Student: The target is a KOW domain-containing protein, with this sequence: MANNLVTKAVELIYQMEGTQLQEVIEAVQLKRQYLAKQAIKKFVVGDMVQFTSKRTGGKVNATVEKVNRKYVIVSTHIGGEKWRVPASMLVHLKEVA

The starting design is a minibinder: SEAFIDEYRDYFIYIIRKMRRRGIPLDISDDEEIKEYFDEVADLDDNPENDELFVLSEKEWREMQNAFLIVLAQYLKEEAQ

Co-folded model of the target and the binder:
């Protein structure tokens, strides 16, 4: 049997009562906020980035215009269109050596 | 558009409930204030399963905000009954 963190956490959660479950929910929310905060730190105004358009499935190159708590406002290189993209969906464009 | 209402309805209801819990005055009729509150509460949503919903152009974001106002109006009408 593979031991992993998720399996162990689920087993513990199933043993919990309502008050304990609420504390776990709050801990998960805090951890997600921390992870989102870490993800947004990777980006600053002026960075060249890429994301995938939901509508076309195509990759879109853009420049960071504004960094909020969770999402980033970017301006596309082609067309100058503004997009609102969560930091988790962005990657930096890297130069190929 | 009506695609945004159908696709996002459950998410909008979830956001409305979060706004209620935060004490946001949803009965105020100023659409621009409601859109600002929506943006703030949506920015605070930490569920990564929703991230896909928010890869949107500014035009699409405005269309989604208008769909939210429609669902909010429906929600408030049902509550008043």
């Amino acid at each position: 049997m593979a031991n992993n963190l998720v399996t162990k956490a689920v087993e513990l959660i199933y043993q919990m009562e309502g008050t304990q479950l609420q504390e776990v929910i709050e801990a998960v929310q805090l951890k997600r906020q921390y992870l989102a905060k870490q993800a947004i730190k990777k980006f600053v105004v002026g960075d060249m980035v890429q994301f995938t358009s939901k509508r076309t499935g195509g990759k879109v190159n853009a420049t960071v215009e504004k960094v909020n708590r969770k999402y980033v406002i970017v301006s596309t290189h082609i067309g100058g269109e503004k997009w609102r993209v969560p930091a988790s969906m962005l990657v930096h464009l890297k130069e190929v050596a | 558009s009506e695609a945004f209402i159908d696709e996002y309805r459950d998410y909008f209801i979830y956001i409305i409930r979060k706004m209620r819990r935060r004490g946001i005055p949803l009965d105020i009729s100023d659409d621009e204030e409601i859109k600002e509150y929506f943006d703030e509460v949506a920015d605070l949503d930490d569920n990564p399963e929703n991230d896909e919903l928010f890869v949107l152009s500014e035009k699409e974001w405005r269309e989604m905000q208008n769909a939210f106002l429609i669902v909010l109006a429906q929600y408030l009408k049902e509550e008043a009954q």

All structures and outcomes here are computed, with effects judged from interface scores rather than by experiment.

What does Phe4His + Phe54His do to the binder?

Tutor: It is predicted to bind worse, so the starting design remains the baseline. Phe4, in the first helix, only grazes the target's Arg55, while Phe54, in a loop, rests against the target's Pro86. With both rings made more polar, the binder has no reliable modelled position, and neither mutation can be singled out.

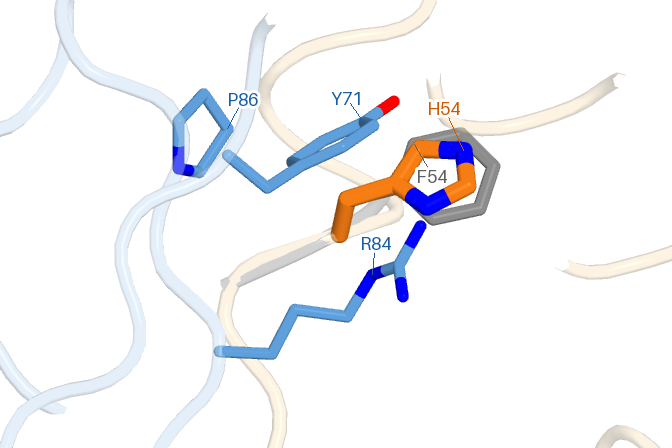
Phe54His near the target's Tyr71, Arg84 and Pro86, with the old side chain gray, the new one orange and target residues blue. In every panel, a dashed line is a polar contact in that particular model; a bond that most other predictions lack is treated as absent in the text.

Student: What about Ile34Leu + Asp46Pro?

Tutor: The modelled interface improves, and this becomes the baseline. Position 34, in the second helix, makes no consistent target contact with either side chain. In the loop, Asp46 lay against the target's Arg32, and Pro46 reaches Gln33 too. Elsewhere, the binder's Asp39 gains a salt bridge to Arg84 and Asp43 gains hydrogen bonds to the target backbone at Arg69 and Tyr71, while Ser57 loses touch with Glu81. Proline may steady the loop, though the round doesn't separate it from Leu34.

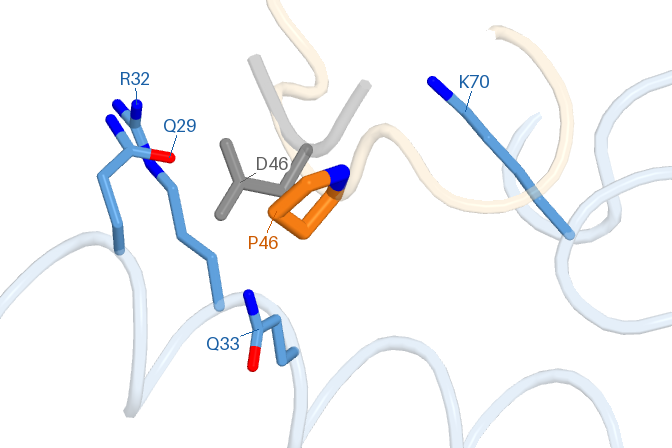
Asp46Pro with the target's Gln29, Arg32, Gln33 and Lys70.

Student: How does Leu56Tyr fare?

Tutor: It is strongly disfavored by the calculation. Leu56, in the loop, forms a backbone-to-backbone hydrogen bond with Arg84 on a target strand, and the tyrosine variant finds no dependable binding arrangement. Tyrosine has the same backbone groups, so perhaps its larger ring prevents them from lining up.

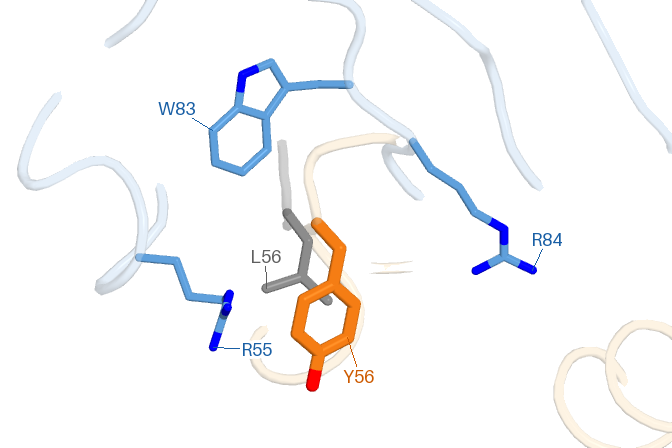
Leu56Tyr beside the target's Arg55, Trp83 and Arg84.

Student: And Phe54Ser + Leu56Glu?

Tutor: That pair is expected to reduce affinity greatly. In the baseline, Phe54 now leans on the target's Tyr71 and Leu56 pairs with the backbone of Arg84. With these hydrophobic residues replaced by polar ones, the complex can't be modelled convincingly. The previous round makes position 56 a suspect, but Ser54 could contribute.

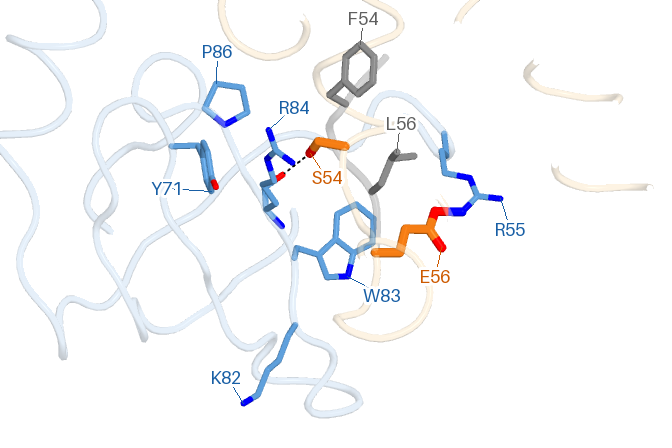
Phe54Ser + Leu56Glu among target residues including Tyr71, Trp83, Arg84 and Pro86.

Student: What happens with Glu52Ser?

Tutor: It is far superior by the score and joins the baseline. Glu52, in the loop, lay against the target's Met89, whereas serine only brushes Met89 and Lys54. No new bond explains the gain. One possibility is that a bulky, charged side chain was costly beside nonpolar methionine.

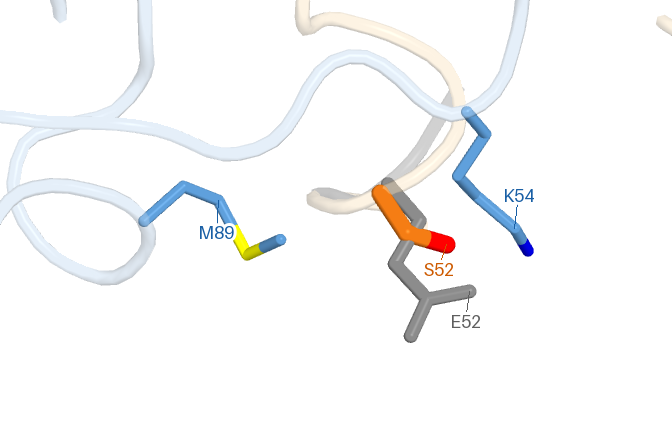
Glu52Ser near the target's Lys54 and Met89.

Student: What does Pro46Phe do?

Tutor: The modelled interface deteriorates sharply. Pro46 sits against Arg32 and Gln33 on a target helix, but with phenylalanine the binder's placement becomes uncertain. The loop may miss proline's backbone constraint, or lack room for an aromatic ring.

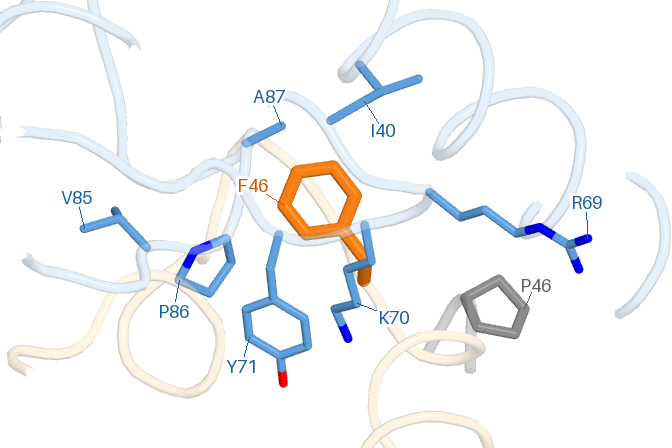
Pro46Phe laid onto the earlier design's pose, with target residues including Arg69, Lys70, Tyr71 and Pro86.

Student: How about Asn50Tyr?

Tutor: This is expected to enhance affinity, and it is carried forward. Neither asparagine nor tyrosine at this loop position keeps a contact with the target, so the contacts don't explain it. An effect on the loop's own shape is conceivable.

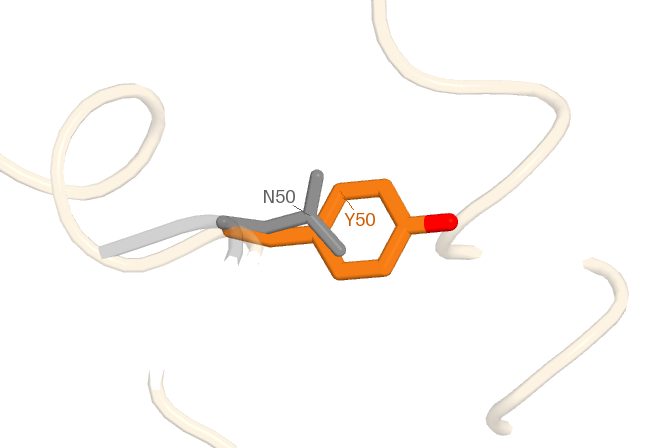
Asn50Tyr, with no target residue close enough to be drawn.

Student: What comes of Asp43Ser?

Tutor: It is predicted to bind much worse. From the second helix, Asp43 hydrogen-bonds to the target backbone at Arg69, Lys70 and Tyr71, and nestles against Arg69 and Tyr71. Serine merely skims those residues. A carboxylate can accept hydrogen bonds from several backbone NH groups at once, which a short, neutral hydroxyl probably can't match.

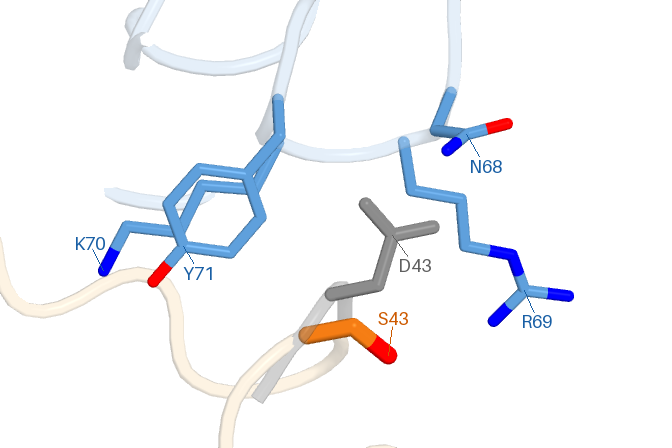
Asp43Ser beside the target's Asn68, Arg69, Lys70 and Tyr71.

Student: And Asp43Thr + Asn47Val?

Tutor: The pair is far inferior by the score. Thr43 touches the target's Lys70 but lacks aspartate's hydrogen bonds. In the loop, Asn47 had a backbone hydrogen bond to Lys70, whereas Val47 just grazes Arg32. The binder's Asp45 and Asp51 also lose their bonds to Lys70. A new backbone hydrogen bond from Leu44 to the target's Gln33 and a salt bridge from Glu49 to Arg32 evidently don't compensate. This fits a need for Asp43, although Val47 may share the blame.

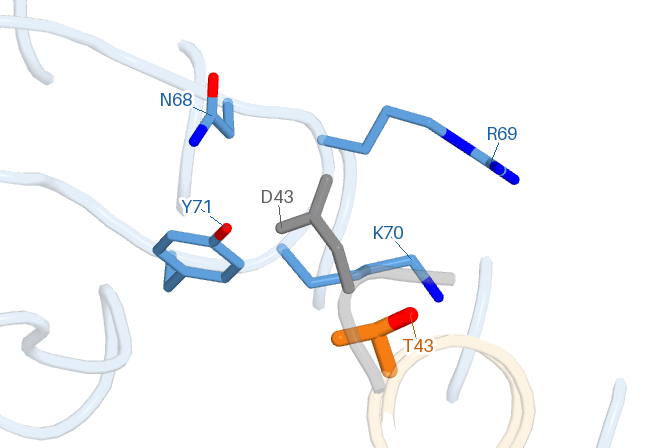
Asp43Thr with the target's Asn68, Arg69, Lys70 and Tyr71.

Student: What is the result for Asn47Glu + Asp51Trp?

Tutor: The calculation disfavors it heavily. Asn47 bonds to the target's Lys70 through its backbone. Asp51, in the same loop, forms a salt bridge with that lysine, hydrogen-bonds to Ser88 and touches Pro86 and Met89. The variant has no trustworthy bound structure. Tryptophan can't supply the charge and may crowd the site, but its effect isn't separated from that of Glu47.

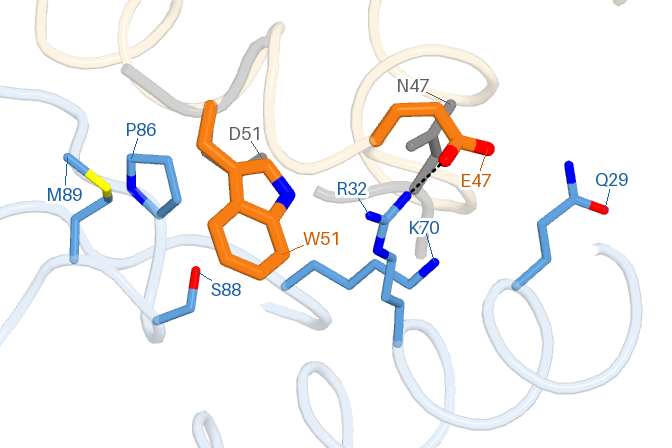
Asn47Glu + Asp51Trp near target residues including Arg32, Lys70, Pro86 and Ser88.

Student: What about Leu53Met + Phe54Asn?

Tutor: Predicted binding is about the same, and the baseline stays. Leu53 only brushed the target's Lys54, and Met53 has no lasting contact. Asn54 lies against the target's Tyr71 as phenylalanine did, while the binder's Trp61 trades Tyr71 for Ile73. Position 54 apparently needn't be aromatic, or even hydrophobic.

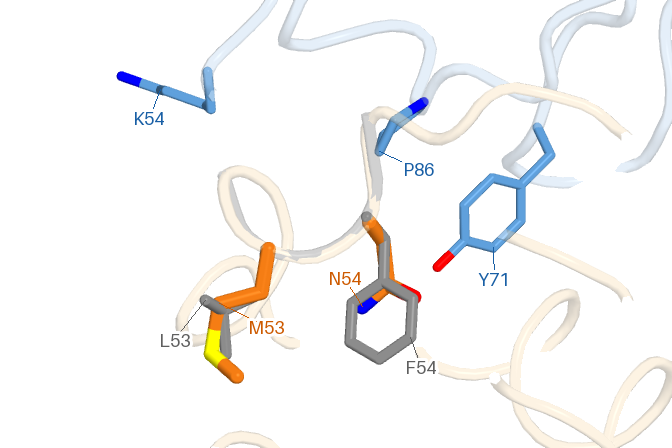
Leu53Met + Phe54Asn with the target's Lys54, Tyr71 and Pro86.

Student: How does Trp61Glu come out?

Tutor: A large drop in affinity is expected. Trp61, in the third helix, lies against the target's Tyr71 and Arg84. Glutamate still touches Arg84 and adds a salt bridge to it, but leaves Tyr71, and the binder's Phe54 picks up Pro86. The broad indole ring, suited to both aromatic and arginine side chains, seems worth more here than another charge pair.

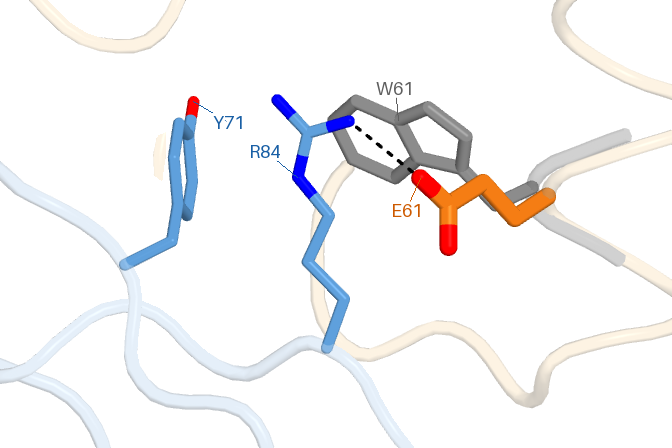
Trp61Glu beside the target's Tyr71 and Arg84.

Student: And Leu44Tyr?

Tutor: The score is essentially unchanged, so Leu44 stays. Both side chains rest on the target's Arg69 from the second helix. There appears to be room for a ring, but it finds no further partner.

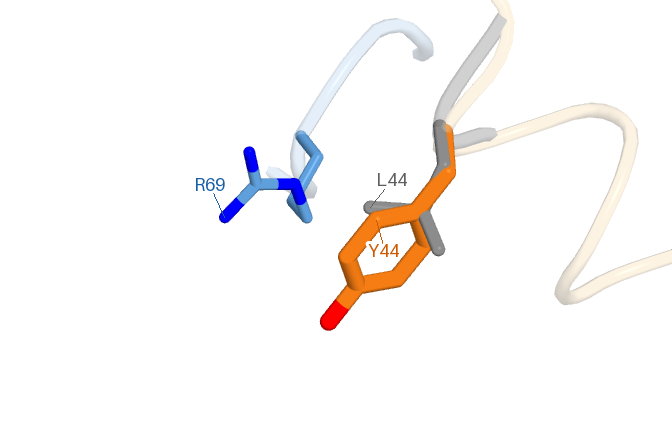
Leu44Tyr next to the target's Arg69.

Student: What does Phe54Leu do?

Tutor: The calculation is indifferent, and Phe54 is kept. Leucine preserves the contact with the target's Tyr71, as asparagine did. That tolerance suggests the earlier losses with histidine and serine could have come from their partner mutations, though neither was tried alone.

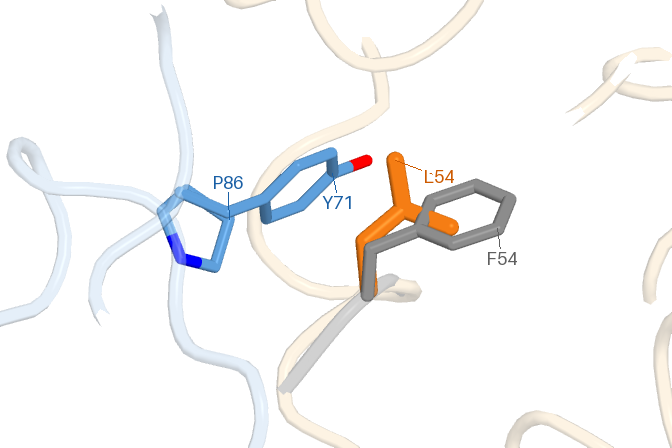
Phe54Leu near the target's Tyr71 and Pro86.

Student: How about Glu7Gln?

Tutor: Expected affinity hardly moves, and the baseline stands. Glu7, in the first helix, forms a salt bridge with the target's Lys54, while neutral glutamine holds no regular contact. The bridge seems to add little, perhaps because water competes for both charges.

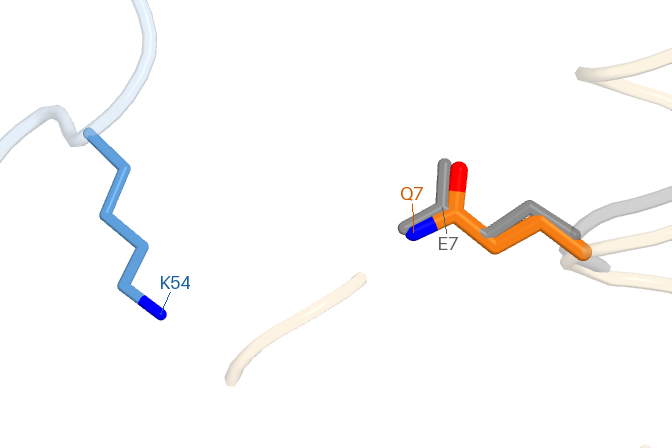
Glu7Gln with the target's Lys54.

Student: What happens with Pro46Gly + Asn66Lys?

Tutor: It is inferior by the score. Proline's contacts with the target's Arg32 and Gln33 fade to light touches on those residues and Ala36, although the binder's Asp45 gains a salt bridge to Lys70. Position 66, in the third helix, has no consistent target contact either way. Glycine's flexibility and missing side chain are plausible causes, but Lys66 can't be excluded.

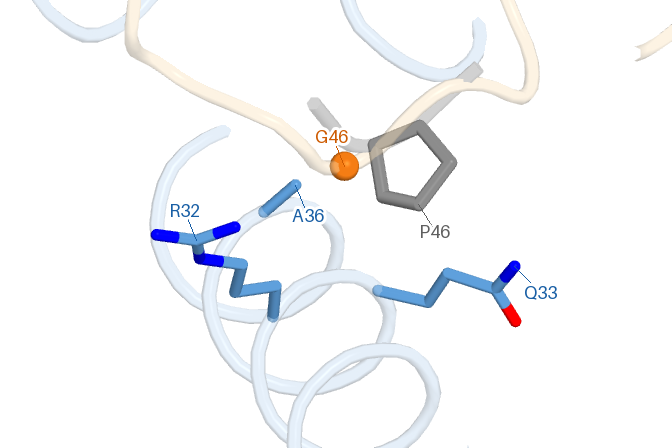
Pro46Gly near the target's Arg32, Gln33 and Ala36.

Student: And Phe4Met + Asp45Val?

Tutor: The design is predicted to bind far worse. Phe4 has no stable target contact in the baseline, while Asp45, in the loop, hydrogen-bonds through its backbone to the target's Lys70. The variant can't be placed with any certainty. Branched valine might distort the loop or remove a helpful charge near the lysine. However, both rounds that changed Phe4 lost ground, so it could matter to the binder's own fold.

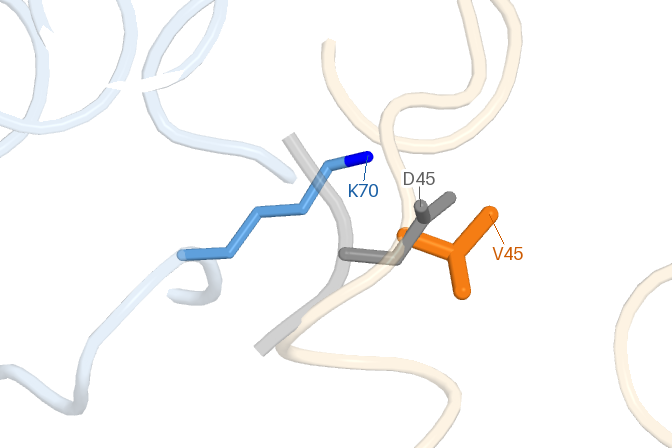
Asp45Val laid onto the earlier design's pose, with the target's Lys70.

Student: Which design is best overall?

Tutor: The one carrying Ile34Leu + Asp46Pro + Glu52Ser + Asn50Tyr. It is far superior to the start by the score, and its interface is predicted with confidence. Its sequence is: SEAFIDEYRDYFIYIIRKMRRRGIPLDISDDEELKEYFDEVADLDPNPEYDSLFVLSEKEWREMQNAFLIVLAQYLKEEAQ

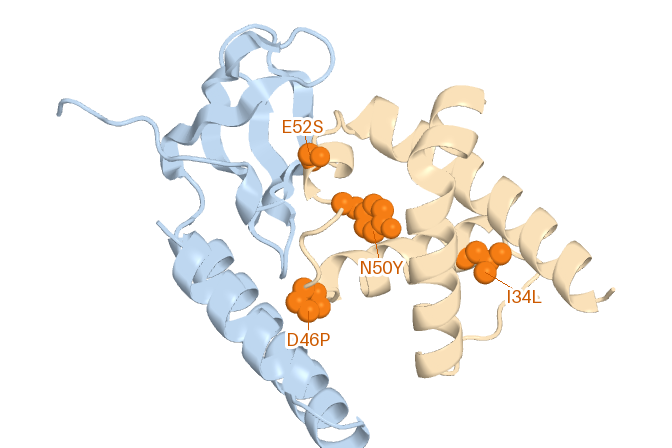
The whole final complex, with the target pale blue, the binder pale orange and side chains that differ from the start as orange spheres.

Student: So what does this target want from a binder?

Tutor: The predictions favor aspartate at binder position 43, bonding to the target backbone from Arg69 to Tyr71, and tryptophan at 61, covering Tyr71 and Arg84. In the loop they favor proline at 46 against Arg32 and Gln33, leucine at 56 where the backbone pairs with Arg84, small serine at 52 near Met89 and, for unclear reasons, tyrosine at 50.

The binder's Asp45, Asn47 and Asp51 surround the target's Lys70 and look worth keeping, though they were only changed in pairs of mutations. Val55, against the target's Phe51, Trp83, Val85 and Met89, and the acidic Asp39, Glu58 and Glu60, facing target arginines, also contribute modelled contacts but were never varied. Binder positions 7, 44, 53 and 54 tolerate some substitution.

The calculation argues against a small hydroxyl at 43, an aromatic ring at 46 or 56, and giving up the ring at 61 for a salt bridge.